Minibinder against a cyclophilin-like domain: what each replacement did at the interface

The target is a cyclophilin-like domain-containing protein from Sphingomonas oleivorans, a small fold built mostly of β-strands. The sequence may be one domain of it.

Target sequence: MTMNIIVDGTPVKAVLEDNPTSRDFVALLPMTVQFEDFAGREKISHLAPRRLSTEGRTTDYAANVWDITYYVPWGNIAIFYKGYEPSRDLIKMGRIVSGQQALMRSGSFSARIERAD

The binder is a 94-residue helical minibinder.

Starting design: MSREELLELAKRVRREVNEVAEEAVELAENEEIAEDMLDLFAVMSELIMAREKVKETGEGREELEKLIEIAKKLAEKLMERVEEEEEAEEAEAQ

Here is the predicted structure of the unmutated complex.
């Protein structure tokens, strides 16, 4: 599964895992979301009150730089631009494969997310 | 308290906040709960950065202490709204 995150017309390409969480997310596409910075480590978008499946939750997943994840306690998508320690609260959804510099904007910004097949 | 104790307190507060958030997210169609969640989330972003600064440099302890207190107060407020909403939902289900 592949998708594009489009920021001001610039595509950021992502490859998604095939798991219950990623399938739930793809079923919401296409969508427009807001991204903002969290803690100087990640770009996040709140999905609440929409929820994704947590069946893929594991005990010790450590997000790599440019992983796309679901943070279970807050119901948000998180894209990491710095490494993260192992956590039970994250589910890997996929990763960015190109165009990631478009996400390195200050402040909050809008993005369109759509399937790219 | 020692630097190490402060850093551990911040970690414990983060876990406590996440427990409240996980309940609150189920009720985020309630606009007041959603707004309180976003306020708390913004404070937690600052708290995590402040803890990192104390851990790496030893500086900024007063700011981390302030953020811990703010986070605890916001988490208590959110929990109260969650409990009120859960009670109202239980009453309707009967």
């Amino acid at each position: 599964m592949t998708m594009n995150i489009i920021v001001d017309g610039t595509p950021v390409k992502a490859v998604l895992e095939d798991n219950p969480t990623s399938r739930d997310f793809v079923a919401l596409l296409p969508m427009t979301v807001q991204f903002e910075d969290f803690a100087g480590r990640e770009k996040i978008s709140h999905l609440a009150p929409r929820r994704l499946s947590t069946e893929g939750r594991t005990t010790d997943y450590a997000a790599n730089v440019w992983d796309i994840t679901y943070y279970v306690p807050w119901g948000n998508i998180a894209i990491f631009y710095k490494g993260y320690e192992p956590s039970r609260d994250l589910i890997k959804m996929g990763r960015i494969v190109s165009g990631q510099q478009a996400l390195m904007r200050s402040g909050s910004f809008s993005a369109r997310i759509e399937r790219a097949d | 308290m020692s630097r190490e104790e402060l850093l551990e307190l911040a970690k414990r507060v983060r876990r406590e906040v996440n427990e409240v958030a996980e309940e609150a997210v189920e009720l985020a169609e309630n606009e007041e709960i959603a707004e309180d969640m976003l306020d708390l989330f913004a404070v937690m972003s600052e708290l995590i950065m402040a803890r990192e600064k104390v851990k790496e440099t030893g500086e900024g302890r007063e700011e981390l202490e302030k953020l811990i207190e703010i986070a605890k107060k916001l988490a208590e407020k959110l929990m109260e709204r969650v409990e009120e909403e859960e009670e109202a939902e239980e009453a309707e289900a009967q």

The site is one face of the target. Its middle is greasy and aromatic: F38, I44, H46 and Y71 on strands, with W74 on a short helix beside P73. Around that sit the loop residues A39, G40, A48 and P49, and charged residues of both signs: E36, R41, R51, R57 and E85. In the starting model, binder helix 1 (R14, N18, A21, E22) ran along Y71, P73, W74 and Y84. Helix 2 (M37, L40, F41, S45, I48, M49) covered W74, F38 and A39, and the loop between the helices (E26, A28, E29) met P49 and R51.

Structures and outcomes alike are computed, not measured: each effect was read by comparing how a structure prediction model rated the interfaces. Each mutant below was made from the incumbent, the best design up to that point.

1. The first mutant carried A28->V, in the loop between the helices. It ranked far worse than the starting design, which stayed the incumbent. A28 had rested against the target's P49. The V28 mutant gave no pose reliable enough to read, so the contacts can't explain the drop; valine is only modestly larger than alanine.

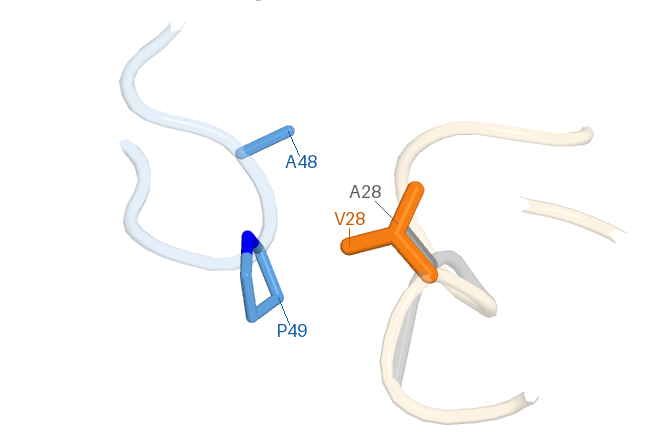
Close-up of A28->V laid onto the earlier design's pose, with the old side chain in gray, the new one in orange, and target residues A48 and P49 in blue. Throughout, dashed lines are the polar contacts of just the one model drawn; the text follows the consensus of the predictions, so the two can differ.

2. Next came A21->L, on helix 1. This was a much poorer predicted binder, and the incumbent was kept. A21 had sat directly against the target's W74. Again the model settled on no dependable pose, but the bulkier leucine may simply have been too large for a place where the helix runs close to that ring.

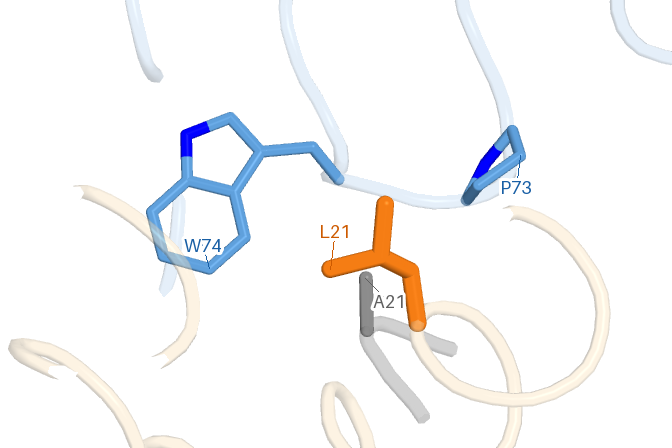
Close-up of A21->L beside target residues P73 and W74.

3. This mutant paired A28->N in the loop with S45->A on helix 2. The pair came out far behind in the prediction and was dropped. S45 had packed on the target's F38, and its side chain had hydrogen-bonded to the backbone of A39. Alanine cannot make that bond, which may have contributed, but no trustworthy pose emerged and the two replacements can't be separated.

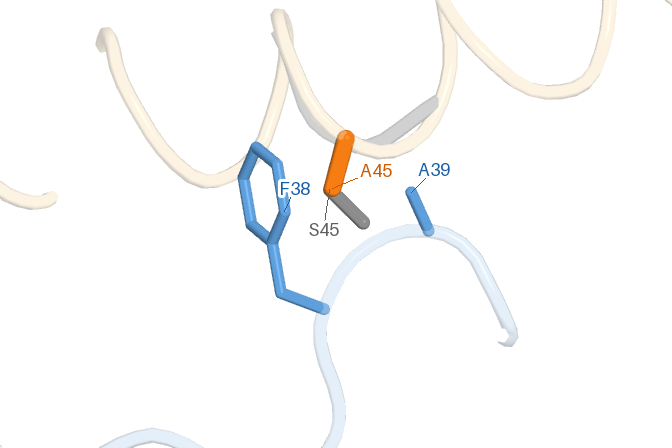
Close-up of S45->A laid onto the earlier design's pose, with target residues F38 and A39.

4. Here E22->Q on helix 1 was combined with F41->R on helix 2. A large predicted gain followed, and this mutant became the incumbent. Q22 gave up E22's salt bridge with the target's R57 and its backbone bond with P73, though it still packed on P73. R41 stayed against F38, H46 and W74 as F41 had, lost I44, and added Y71 plus a hydrogen bond to N76. Arginine can lie along aromatic rings and still satisfy polar neighbors, a likely advantage here, though the pair was never split.

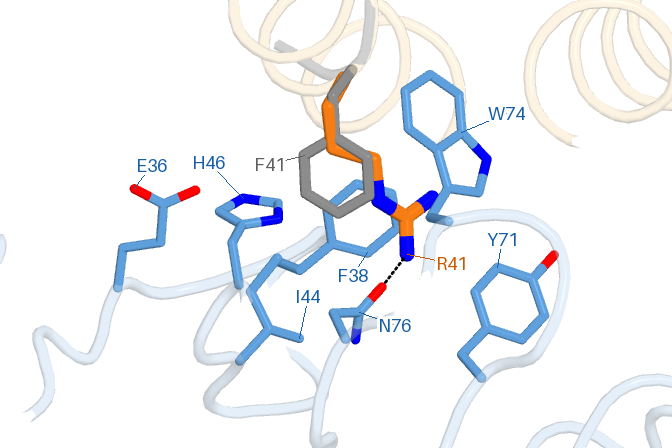
Close-up of F41->R with target residues E36, F38, I44, H46, Y71, W74 and N76.

5. Three replacements were made together: R14->L, E29->L and R41->K. The mutant ranked worse, by a clear but not extreme margin, so the incumbent stood. L14 lost the slight touch R14 had on the target's Y71, while L29 still packed on P49. K41 kept F38, H46, W74 and the bond to N76, but let go of Y71. New contacts from M44 to F38 and W74, and from K55 to E85, did not make up for it. Lysine lacks arginine's flat, broad end group, which may be part of the reason.

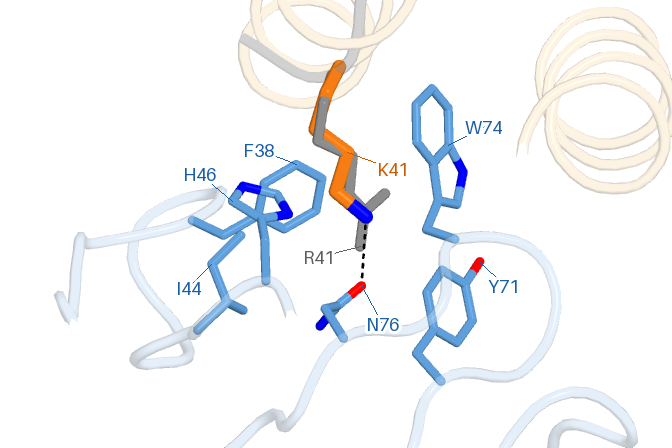
Close-up of R41->K with target residues F38, I44, H46, Y71, W74 and N76.

6. This mutant held E26->R, E29->D and L40->Y. It was predicted to impair binding severely, and the incumbent was unchanged. E26 had formed a salt bridge with the target's R51, E29 had rested on P49, and L40 had packed on W74. With no reliable pose, only a guess is possible: R26 would put a positive charge near the positive R51.

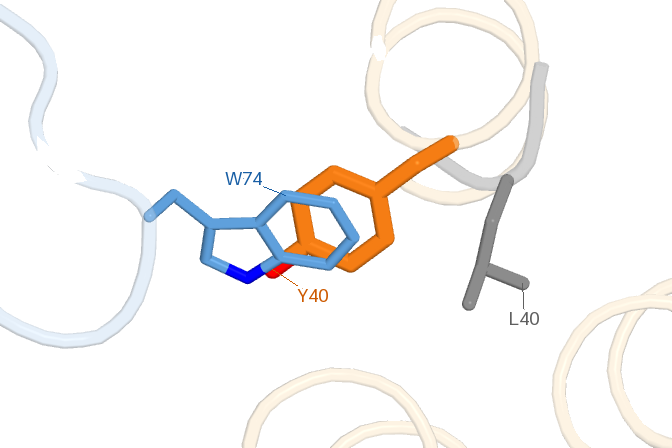
Close-up of L40->Y laid onto the earlier design's pose, with target residue W74.

7. The single replacement E52->D, on helix 2, ranked better and was carried forward. E52 had only grazed the target's R41, whereas D52 formed a salt bridge with it. The binder's own R51 also paired with the target's E85, V25 reached W74, and the binder's R41 bonded to H46. In exchange, Q22 came off P73, and the binder's R41 lost Y71 and N76. The shorter acid seems to have suited the spacing to the target's arginine better.

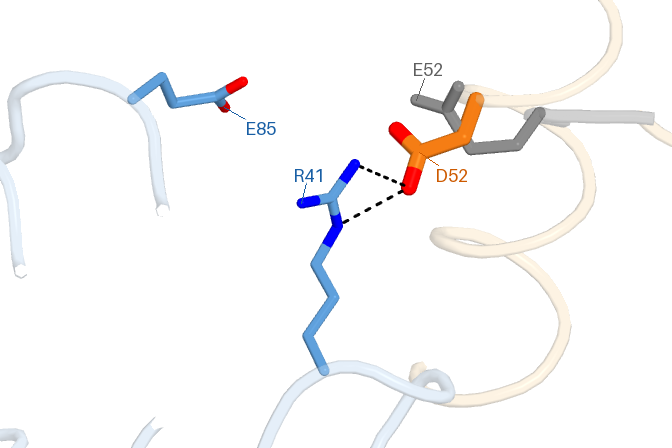
Close-up of E52->D with target residues R41 and E85.

8. E29->D and L40->F were tried together. The result was a far poorer predicted binder, and the incumbent held. D29 barely reached P49, and F40 had no lasting contact with the target, where L40 had packed on W74. M44 moved onto W74 and Q22 onto P73, but Q22's backbone bond with P73 was lost, as was the binder R41's packing on F38. The stiff, larger ring of phenylalanine probably fitted poorly in leucine's place.

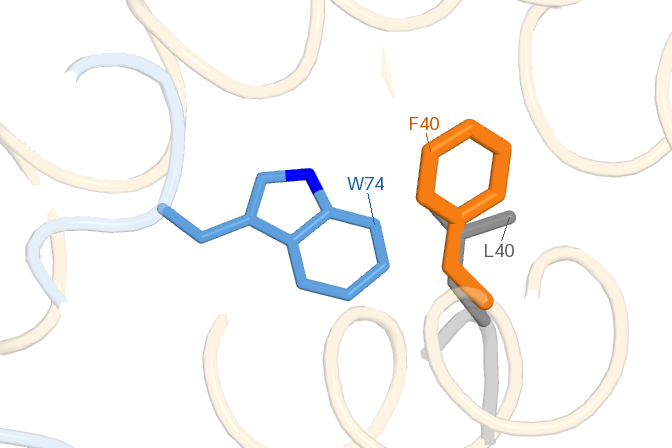
Close-up of L40->F with target residue W74.

9. R15->I, E29->P and S45->E made up this mutant. It fell far behind in the prediction and was set aside. Position 15 had no steady target contact before or after, and P29 lost the touch on P49. E45 kept F38 and the bond to A39's backbone, but sat close to the target's D37, so repulsion between like charges is a plausible cost. E26 also lost its salt bridge with the target's R51, and V25 its packing on W74.

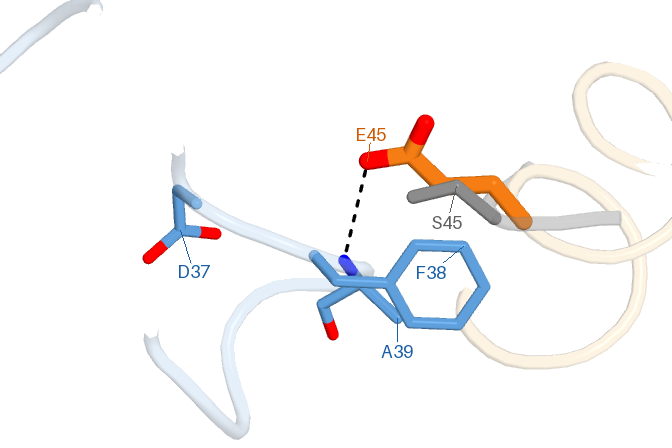
Close-up of S45->E with target residues D37, F38 and A39.

10. R41->Q and S45->N, both on helix 2, gave a predicted loss of plain size, and the incumbent remained. The binder's R41 had by now a salt bridge with the target's E36. Q41 could not form one and no longer packed on H46, though it held F38, W74 and the hydrogen bond to H46. N45 kept both of S45's contacts. The missing positive charge is the likeliest explanation.

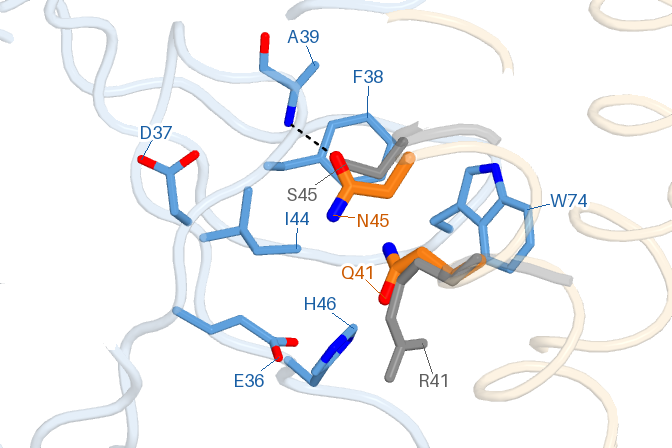
Close-up of R41->Q and S45->N with target residues E36, D37, F38, A39, I44, H46 and W74.

11. E26->V, A28->V and L47->Y went in together. This mutant came out ahead in the prediction and became the incumbent. V26 exchanged a salt bridge with the target's R51 for packing on that same residue. V28 packed on A48 and P49, where A28 had scarcely met A48. Y47, like L47, had no steady target contact. More greasy surface against the loop may have helped. V28 alone had done badly in the starting design, so its effect seems to depend on its surroundings.

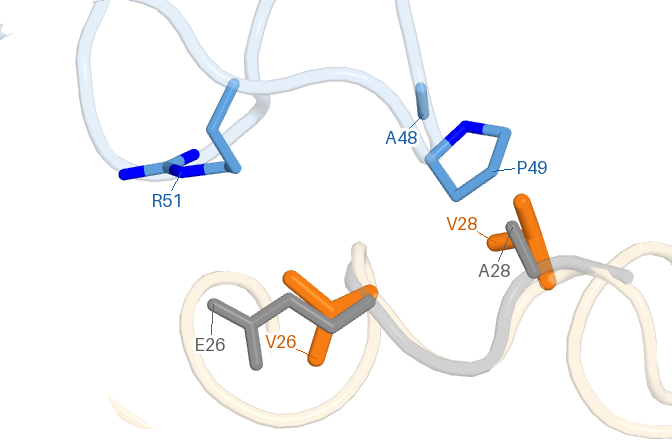
Close-up of A28->V and E26->V with target residues A48, P49 and R51.

12. M44->E was joined to D52->R on helix 2. The mutant was predicted to bind much more weakly, and the incumbent stayed. E44 left F38 and instead packed on and hydrogen-bonded to W74. R52 replaced a salt bridge to the target's R41 with a like charge beside it, and that repulsion is the plainest candidate for the loss.

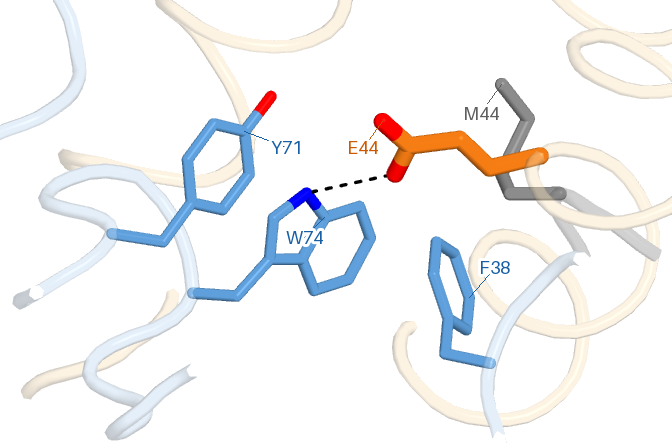
Close-up of M44->E with target residues F38, Y71 and W74.

13. The next set was R41->H, S45->W and R51->E. It ranked far worse and was not kept. The incumbent's R41 bridged to the target's E36, S45 bonded to A39's backbone, and R51 paired with E85. The model offered no pose to trust, but E51 would set a negative charge near the negative E85.

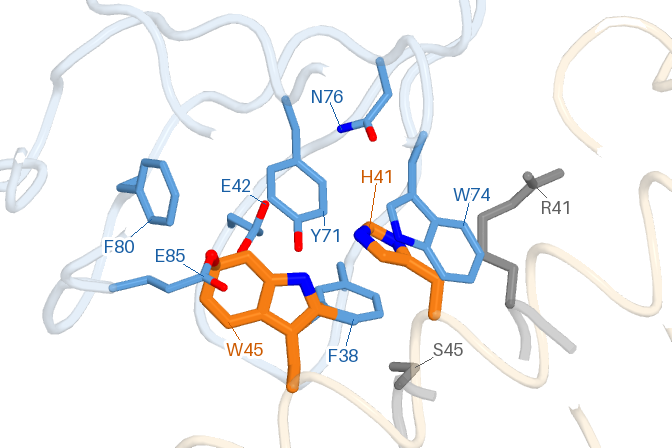
Close-up of R41->H and S45->W with target residues F38, E42, Y71, W74, N76, F80 and E85.

14. V28->F, L40->K and S45->R were combined. Predicted binding dropped sharply, leaving the incumbent in place. V28 had packed on A48 and P49, L40 on W74, and S45 on F38. No pose was dependable, though a charged lysine in place of L40 would be a poor match for greasy packing on W74.

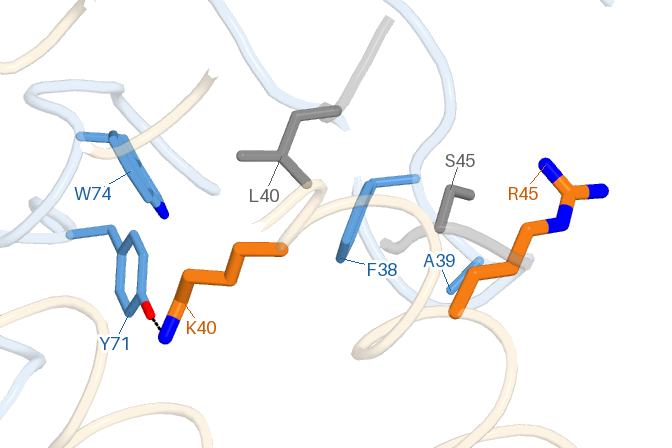
Close-up of S45->R and L40->K with target residues F38, A39, Y71 and W74.

15. With V26->Y and S45->L, the mutant was again a far poorer predicted binder, and the incumbent survived. Y26 actually touched more of the target: A48, P49, R51 and a hydrogen bond to Y70. But V28 lost A48 and P49, V25 lost R51, and L45 kept F38 without the bond to A39's backbone. The large tyrosine may have displaced the neighboring valines.

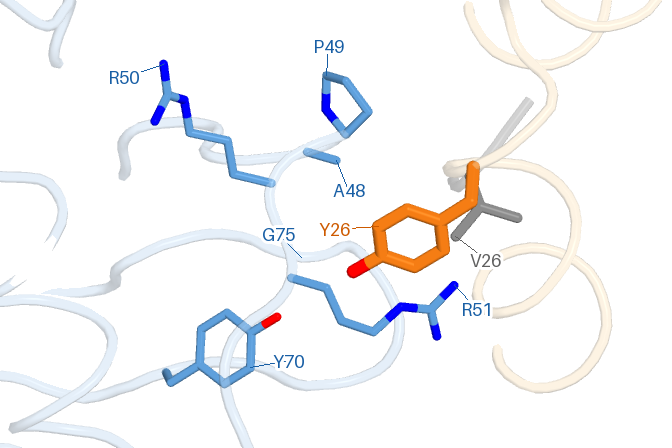
Close-up of V26->Y with target residues A48, P49, R50, R51, Y70 and G75.

16. L40->Y was tested by itself. It ranked far worse, so the incumbent stood. Y40 still packed on W74, and M44 joined it there, but V25 came off A48 and the binder's R41 came off F38. The bulkier side chain may have disturbed its neighbors.

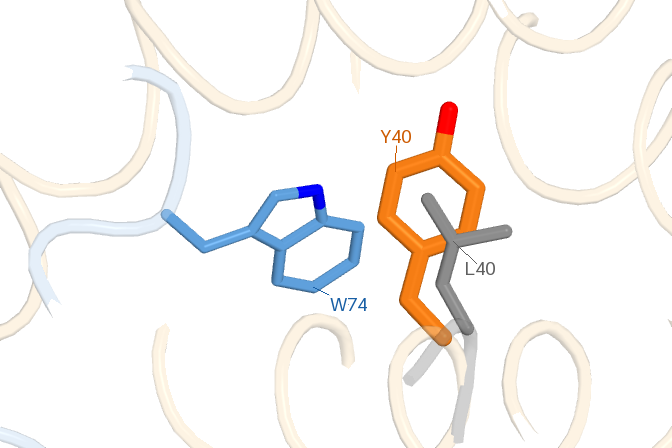
Close-up of L40->Y with target residue W74.

The overall best was therefore the mutant from paragraph 11, which differs from the start by E22->Q, E26->V, A28->V, F41->R, L47->Y and E52->D. It is a far better predicted binder than the starting design, and its modelled interface is confident.

Final design: MSREELLELAKRVRREVNEVAQEAVVLVENEEIAEDMLDLRAVMSEYIMARDKVKETGEGREELEKLIEIAKKLAEKLMERVEEEEEAEEAEAQ

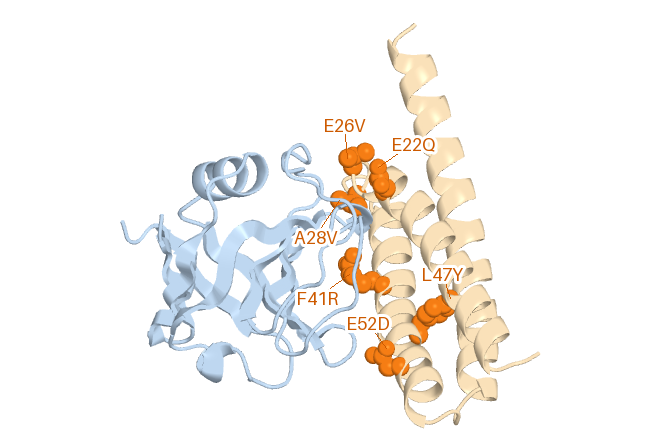
The whole final complex, with the target in pale blue, the binder in pale orange, and the side chains that differ from the start as orange spheres.

What does this target want from a binder? The predictions favor a greasy core with well-placed charges around it. Facing W74, they favor a small A21 and a leucine at 40. A21->L and L40->Y each failed alone, and phenylalanine and lysine at 40 failed in company.

At 41, arginine is favored, near the aromatic residues and E36. Lysine, glutamine and histidine all sat in losing mutants, though never alone. At 52 a short acid facing the target's R41 is the clearest charge lesson, since E52->D won by itself. Arginine at 51, near E85, fits the same logic, with less proof.

S45 is best left alone: six substitutes all appeared in losing combinations, even asparagine, which kept the same contacts. Near A48, P49 and R51, valines at 26 and 28 are favored together, but V28 is not a safe change in every background. E29 also looks worth keeping, on combined evidence only.

Avoid like charges facing D37, E85 or the target's arginines, and avoid extra bulk where a helix or loop already sits close. More contacts did not always mean a better prediction, as Y26 showed. Whether any of these designs really binds is unknown.